Nanobody mutations against an XRE-family transcriptional regulator

The target was a DNA-binding transcriptional regulator of the XRE helix-turn-helix family, from Bacillales.

Target sequence: MRHWLIIARTEGEVSFTQEEIATKVNVKRQYYGMIEKGTRTPSVSLAKRIANILNFNWVIFFDSKGNNMLLSEADLHRKSEYKSDIS

Starting nanobody, numbered sequentially rather than by an antibody scheme: QVQLQESGGGVVGPGGSLRLACAFSGRTDSILGNAWFRQTPGEERDFVAAIGAKSGKPSYGDFVEGRFTITRDNAKNTVNLQMNFLKPEDTADYYCAALVKLPDGNLVAYWGQGTQVTVSS

This is the structural model for those sequences.
Amino acid sequence: MRHWLIIARTEGEVSFTQEEIATKVNVKRQYYGMIEKGTRTPSVSLAKRIANILNFNWVIFFDSKGNNMLLSEADLHRKSEYKSDIS
Amino acid sequence: QVQLQESGGGVVGPGGSLRLACAFSGRTDSILGNAWFRQTPGEERDFVAAIGAKSGKPSYGDFVEGRFTITRDNAKNTVNLQMNFLKPEDTADYYCAALVKLPDGNLVAYWGQGTQVTVSS
């Protein structure tokens, strides 16, 4: 479950339903629901479109810690950054 | 930055109750939502509950089965977890988290240091 994505969809300046996001990025609602559940990983193109609608940086979709659990700020900003991300 | 401090952990018998509290401070206007996670040694953190900062809408992990309630007090900058009907399998370190959107658009989490809950028979 990508809880961070659910929160980003519902708690931003504009709140969206799953159906609304799915329509805006031209996928079926069920497929978008699988992305939120974590059972599907979006393509880079789809990740960027979702992130643009929800106004966040798309790279979190592909951070291994971000997909299962939110990363700590220490993990994101410490000198081990080469361990966490190649995107 | 956001700082978080958990409290309210302790030892309780099966069927007992505990109320966890998390005080958060710093750039609290950038918080999108708050969550509780739990962790046992050697395992990854499990999702317990989350609450939206704007909507106040809660969500729960499946194992909660209606036993826990998350609430957020915007005036006090706290998030709470009321835990009822505790089972030995609820024994864990409980971590408070805040999901923050930074000005550059990055989504990051800030974590507290954890509070231990022990349910002993």

All structures and binding effects here were predicted by computation, and none was measured.

1. G52V was predicted to weaken binding greatly. In the starting design, G52 of the binder's CDR2 only grazed target E11, and with valine the complex could not be modelled with confidence. Glycine needs little room and adopts backbone angles that other residues resist, so a branched side chain may have crowded the site or distorted the loop. The starting design remained the current lead.

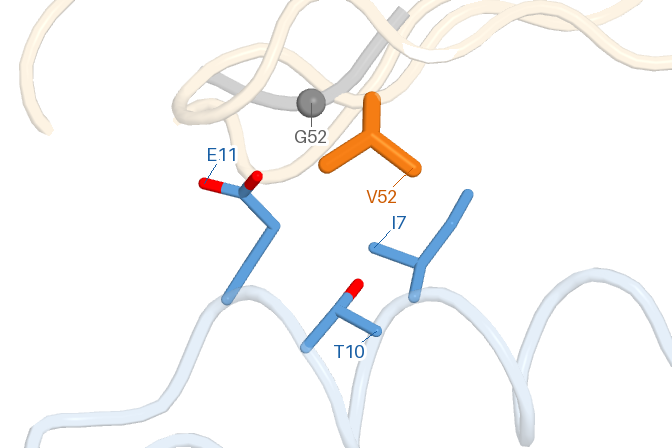
G52V near target I7, T10 and E11, with the old side chain in gray, the new one in orange and target residues in blue. Throughout, dashed lines are the polar contacts of just the one model drawn; the text counts only contacts that most of the models share.

2. A109P was predicted to be neutral and was not kept. In CDR3, A109 had rested against target L70 and formed a backbone hydrogen bond with target L71. Proline, which has no amide hydrogen to donate, lacked that bond and lay against target M69 instead. The binder shifted, and its Y110 stopped packing against target E73. The original arrangement here therefore seemed replaceable.

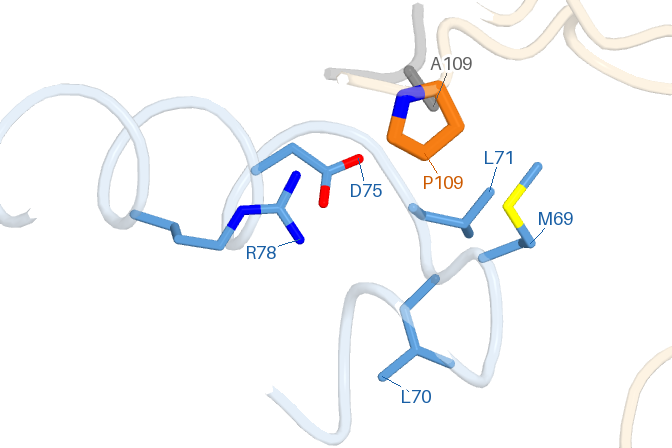
A109P with target M69, L70, L71, D75 and R78.

3. K54R made no appreciable difference to predicted binding. The CDR2 lysine had packed against target E11, bonded to it through its own backbone, and hydrogen-bonded to the backbone of target G12 and E13. Arginine preserved the positive charge and the bonds to E11 and E13, but not the other contacts. As the pose moved, binder L99 reached target M69 and binder Y110 lost its packing on target E73. Lysine was retained.

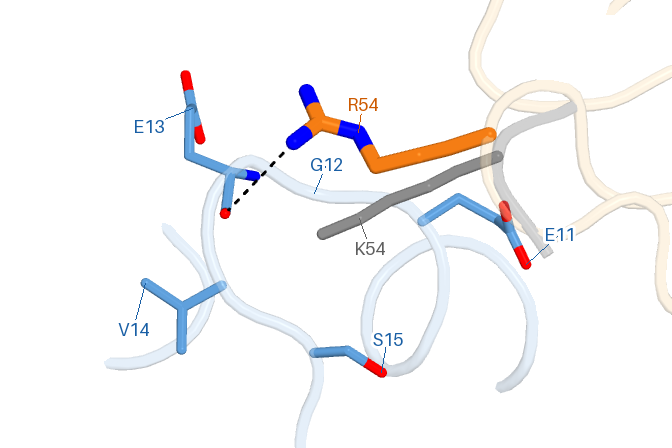
K54R beside target E11, G12, E13, V14 and S15.

4. G52R underperformed the current lead in silico. Arginine might seem a natural partner for target E11, which the glycine had just brushed, but no reliable pose emerged. As with valine, the likely difficulty was fitting a side chain at this point in CDR2, and a complementary charge did not overcome it.

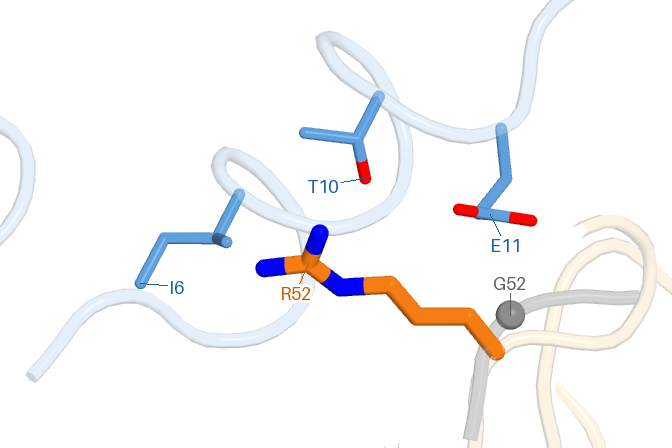
G52R with target I6, T10 and E11.

5. A50P was neither favored nor disfavored by the calculation, and was set aside. A50 of CDR2 had made only marginal contact with target I7, and proline made no consistent contact at all. In the adjusted pose, binder Y60 settled against target M1 and I6, while binder V108 left target L76. These peripheral gains and losses may have offset each other.

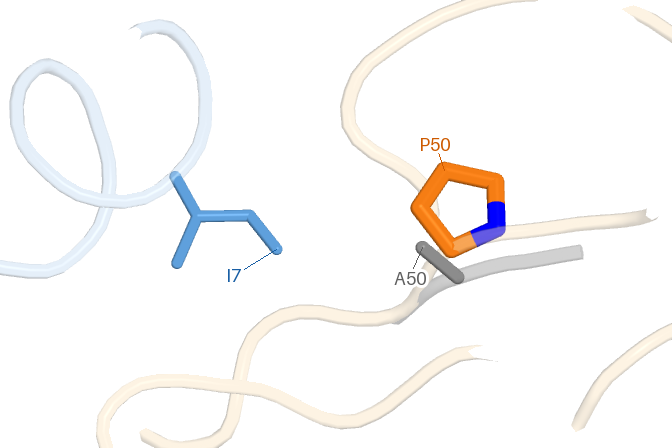
A50P near target I7.

6. G52T/Y110E was expected to be a much weaker binder, and its placement on the target was uncertain. Y110 in CDR3 had packed against and hydrogen-bonded to target E73, so a glutamate there could have brought like charges together. Threonine, meanwhile, resembles the valine already disfavored at binder position 52. Either mutation could have done the damage, and the pair did not separate them.

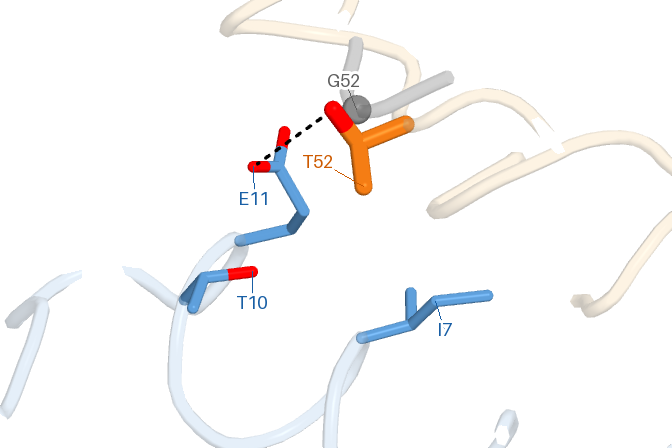
G52T with target I7, T10 and E11.

7. G105S/L107F performed about as well as the current lead in silico and was not adopted. Both positions lie in CDR3. Serine kept the glycine's backbone hydrogen bond with target N57 and added contact with target F56. Phenylalanine covered the same hydrophobic patch as leucine, target W4, F56 and I60, and also reached target A8. With a shift in pose, binder framework residues F37 and F47 gained target H3 and M1, respectively. More contacts did not translate into a better prediction.

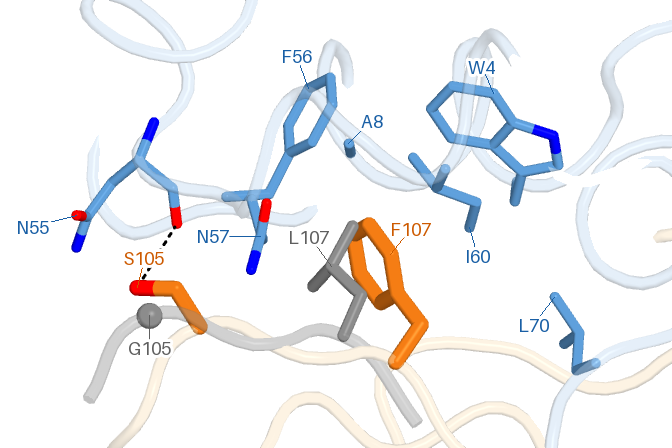
G105S/L107F with target W4, A8, N55, F56, N57, I60 and L70.

8. G52D was strongly disfavored by the calculation. The glycine's light touch on target E11 gave way to a complex with no dependable pose. Aspartate could have been repelled by E11, but neutral and positive replacements had also fared poorly. A need for glycine's small size or backbone freedom was the more general inference.

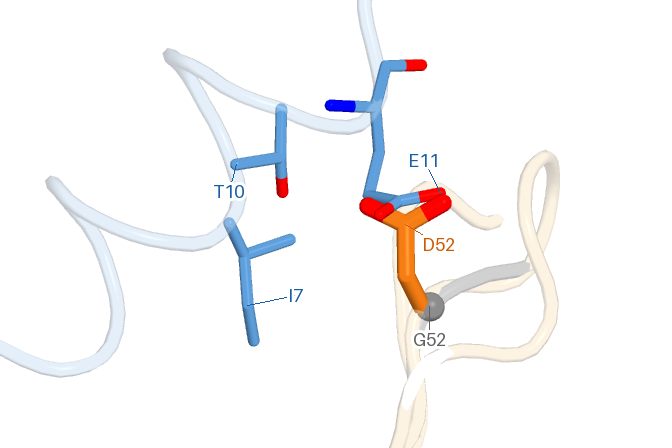
G52D, laid onto the earlier design's pose, with target I7, T10 and E11.

9. Y110K left predicted binding essentially unchanged, so tyrosine stayed. In a shifted pose, the CDR3 lysine still packed against target E73 and replaced the tyrosine's hydrogen bond with a salt bridge. Charged groups give up favorable interactions with water when they pair, which may explain why the exchange brought no net benefit.

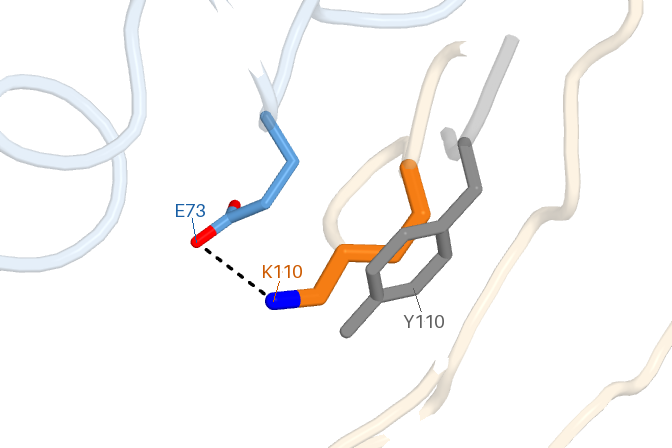
Y110K beside target E73.

10. G52M/L107F was predicted to be severely deleterious. No trustworthy pose showed what became of the binder's contacts with target E11 at position 52, or with target W4, F56 and I60 at position 107. F107 had been tolerated in mutant 7, whereas every replacement of G52 had accompanied a loss, so suspicion fell on the methionine.

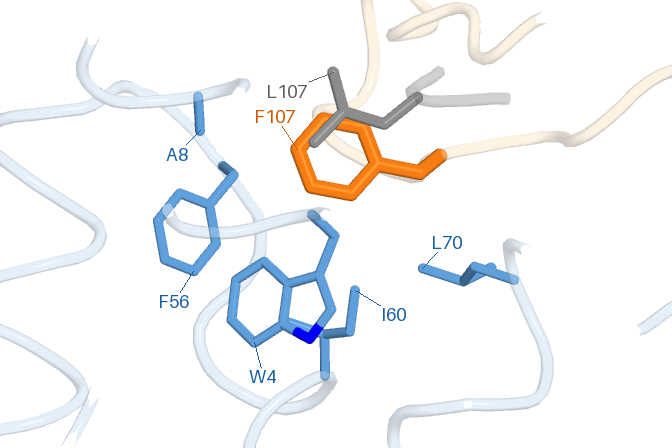
L107F, from G52M/L107F, with target W4, A8, F56, I60 and L70.

11. L107F alone was neutral in the calculation and was not carried forward. The ring occupied leucine's place against target W4, F56 and I60. Elsewhere, binder L32, F37 and F47 picked up contacts with target I7, H3 and M1, respectively, to no evident advantage. By isolating L107F, this mutant pointed to G52M as the cause of the preceding loss.

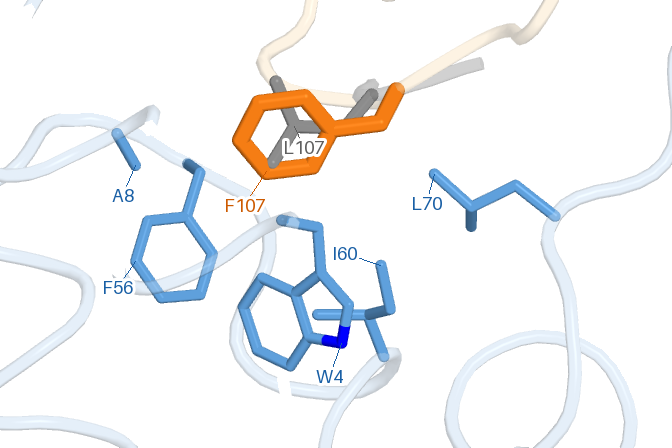
L107F with target W4, A8, F56, I60 and L70.

12. L107M was expected to bind about as well as the current lead, which stayed in place. Methionine held on to target W4 and F56 but traded I60 for A8, and the shifted pose brought binder L32 against target I7. Leucine, phenylalanine and methionine all served comparably, suggesting that this patch accepted sizeable hydrophobic side chains of varied shape.

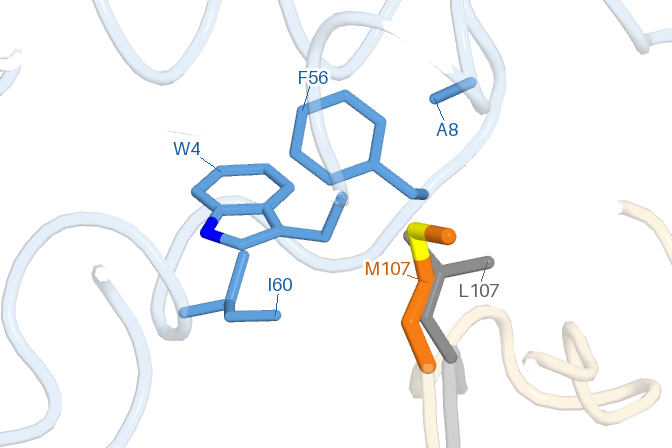
L107M with target W4, A8, F56 and I60.

13. A53V was predicted neither to strengthen nor to weaken binding, and was dropped. A53 of CDR2 had scarcely contacted target E11, whereas V53 formed a hydrogen bond to it through its backbone. Binder F37 also gained contact with target H3. The tolerance for valine, immediately beside G52, suggested that the restriction was specific to that glycine rather than shared across the loop.

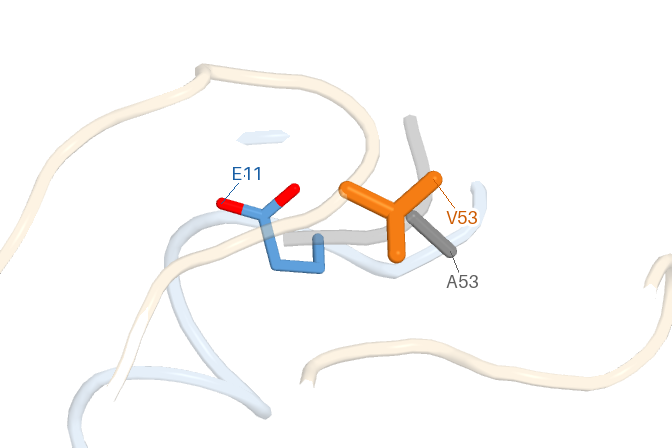
A53V next to target E11.

14. G105L was predicted to strengthen binding and became the current lead. In CDR3, glycine had offered only a backbone hydrogen bond with target N57. Leucine maintained that bond as the pose shifted, and laid its side chain against target N55 and F56. The gain plausibly came from covering more of this target loop with a nonpolar group, since the shorter serine of mutant 7 had reached F56 but not N55.

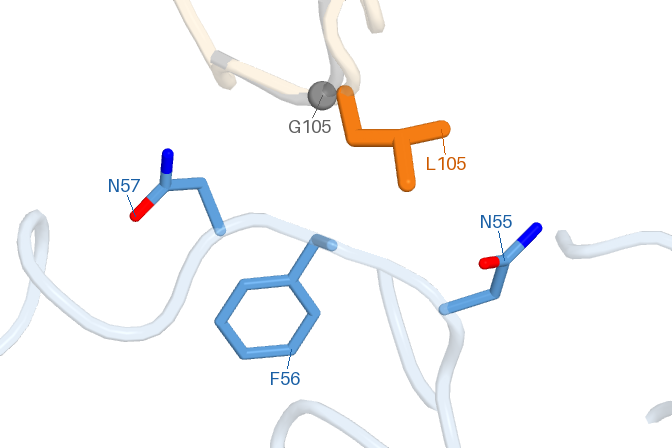
G105L with target N55, F56 and N57, the old binder laid onto the new pose.

15. S55A was predicted to be neutral relative to the new lead and was not retained. The CDR2 serine had hydrogen-bonded to target E11 through both its backbone and its hydroxyl, and alanine kept only the backbone bond. The pose moved, and binder K54 lost its bond to the backbone of target E13. The hydroxyl thus appeared dispensable in this setting.

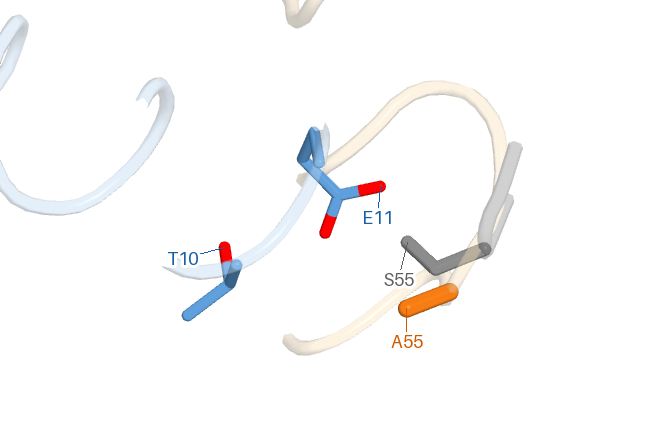
S55A with target T10 and E11.

16. S55T/L102D outperformed the current lead in silico and replaced it, joining G105L. Threonine preserved both of serine's hydrogen bonds to target E11 and added packing against it, as its extra methyl group would allow. Binder position 102, in CDR3, had no lasting target contact as either leucine or aspartate, though it could have influenced the loop's shape or charge. The pose also shifted, and because neither mutation was tried alone, the gain belonged to the pair.

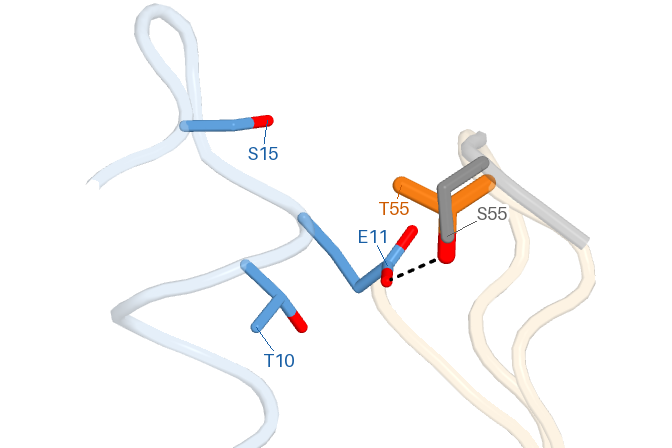
S55T with target T10, E11 and S15.

17. L105A was predicted to weaken binding, so leucine was kept. Alanine still touched target F56 and made the backbone bond with target N57, but no longer reached target N55. In the altered pose, binder K101 lost a salt bridge it had been making with target E13, while binder A53 gained a backbone bond to target E11. Together with mutant 14, this supported the inference that position 105 benefited from a side chain long enough to span N55 and F56.

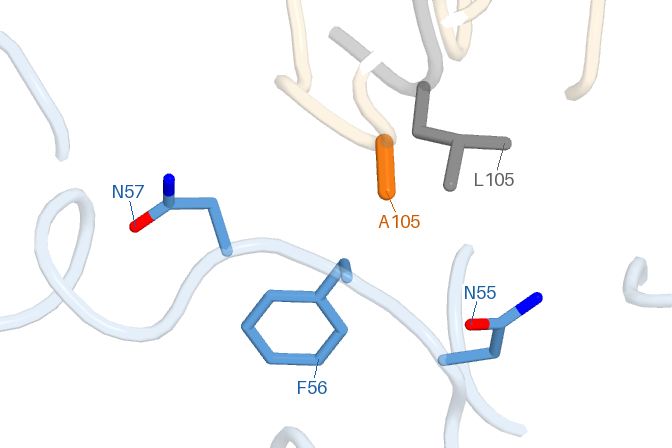
L105A with target N55, F56 and N57.

18. A109W was favored by the calculation and became the current lead. By this stage, A109 of CDR3 lay against target M69 and L70 and shared a backbone hydrogen bond with target S72. Tryptophan gave up those contacts and packed against target W4. The binder repositioned, its framework R45 meeting target M69 and its K101 losing a bond to the backbone of target L54. Placing a large aromatic surface on W4 probably outweighed the losses, although the rearrangement may also have contributed.

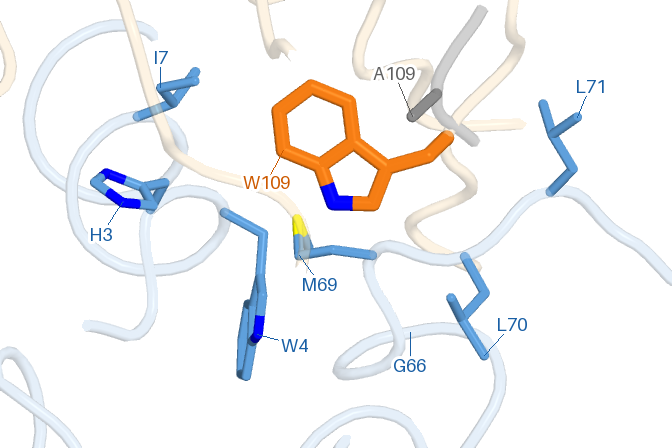
A109W with target H3, W4, I7, G66, M69, L70 and L71.

19. L32I/L99P was expected to be a far weaker binder than the current lead and was discarded. L32 in CDR1 had packed against target E11, and L99 in CDR3 against target W4 and I7, but the mutant yielded no credible pose. Proline could have removed hydrophobic contact and constrained CDR3, while isoleucine's branching near the backbone could have disturbed CDR1. Their individual effects remained unknown.

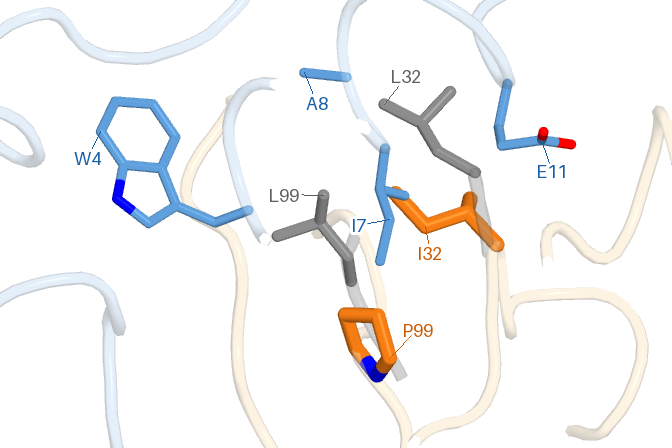
L32I/L99P with target W4, I7, A8 and E11.

The best design overall was mutant 18, carrying S55T/L102D/G105L/A109W. It had a confidently modelled interface and was predicted to bind far more strongly than the starting nanobody.

Final sequence: QVQLQESGGGVVGPGGSLRLACAFSGRTDSILGNAWFRQTPGEERDFVAAIGAKTGKPSYGDFVEGRFTITRDNAKNTVNLQMNFLKPEDTADYYCAALVKDPDLNLVWYWGQGTQVTVSS

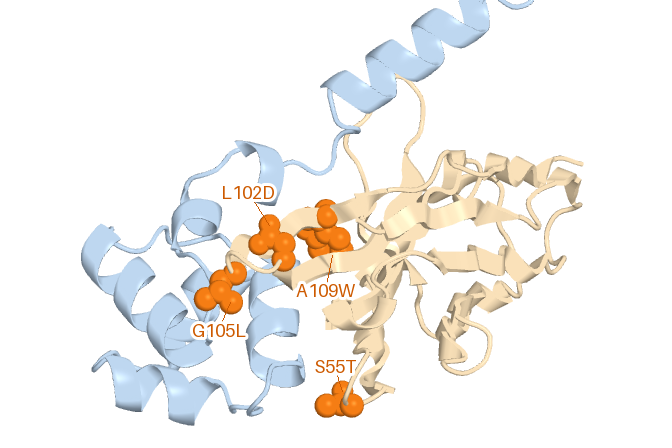
The whole final complex, with the target in pale blue, the binder in pale orange and side chains that differ from the start as orange spheres.

For this target, the predictions favored hydrophobic coverage of the surface formed by W4, I7, F56 and I60, supplied by binder L99, L107 and W109. Position 107 accepted leucine, phenylalanine or methionine, and tryptophan was preferred at 109. At binder position 105, leucine did better than glycine or alanine, covering target N55 and F56 while its backbone and binder N106 bonded to target N57.

Around target E11, the favored arrangement combined hydrogen bonds from binder K54 and T55 with packing from those residues and L32. Arginine also served at 54, and threonine at 55 was favored only as tested, together with D102. Binder K101 supplied a positive charge for target E13. Framework residues completed the modelled interface, with binder F37 and F47 on target H3 and binder F37, R45, Y95 and W111 along target M69 to L71.

The calculations argued against replacing binder G52 with any side chain tried, shortening L105 to alanine, or introducing L32I/L99P or G52T/Y110E. Adding a salt bridge at position 110 or a backbone hydrogen bond at 53 brought no predicted gain. What the predictions favored most consistently was added packing alongside the existing hydrogen bonds, with glycine kept at 52.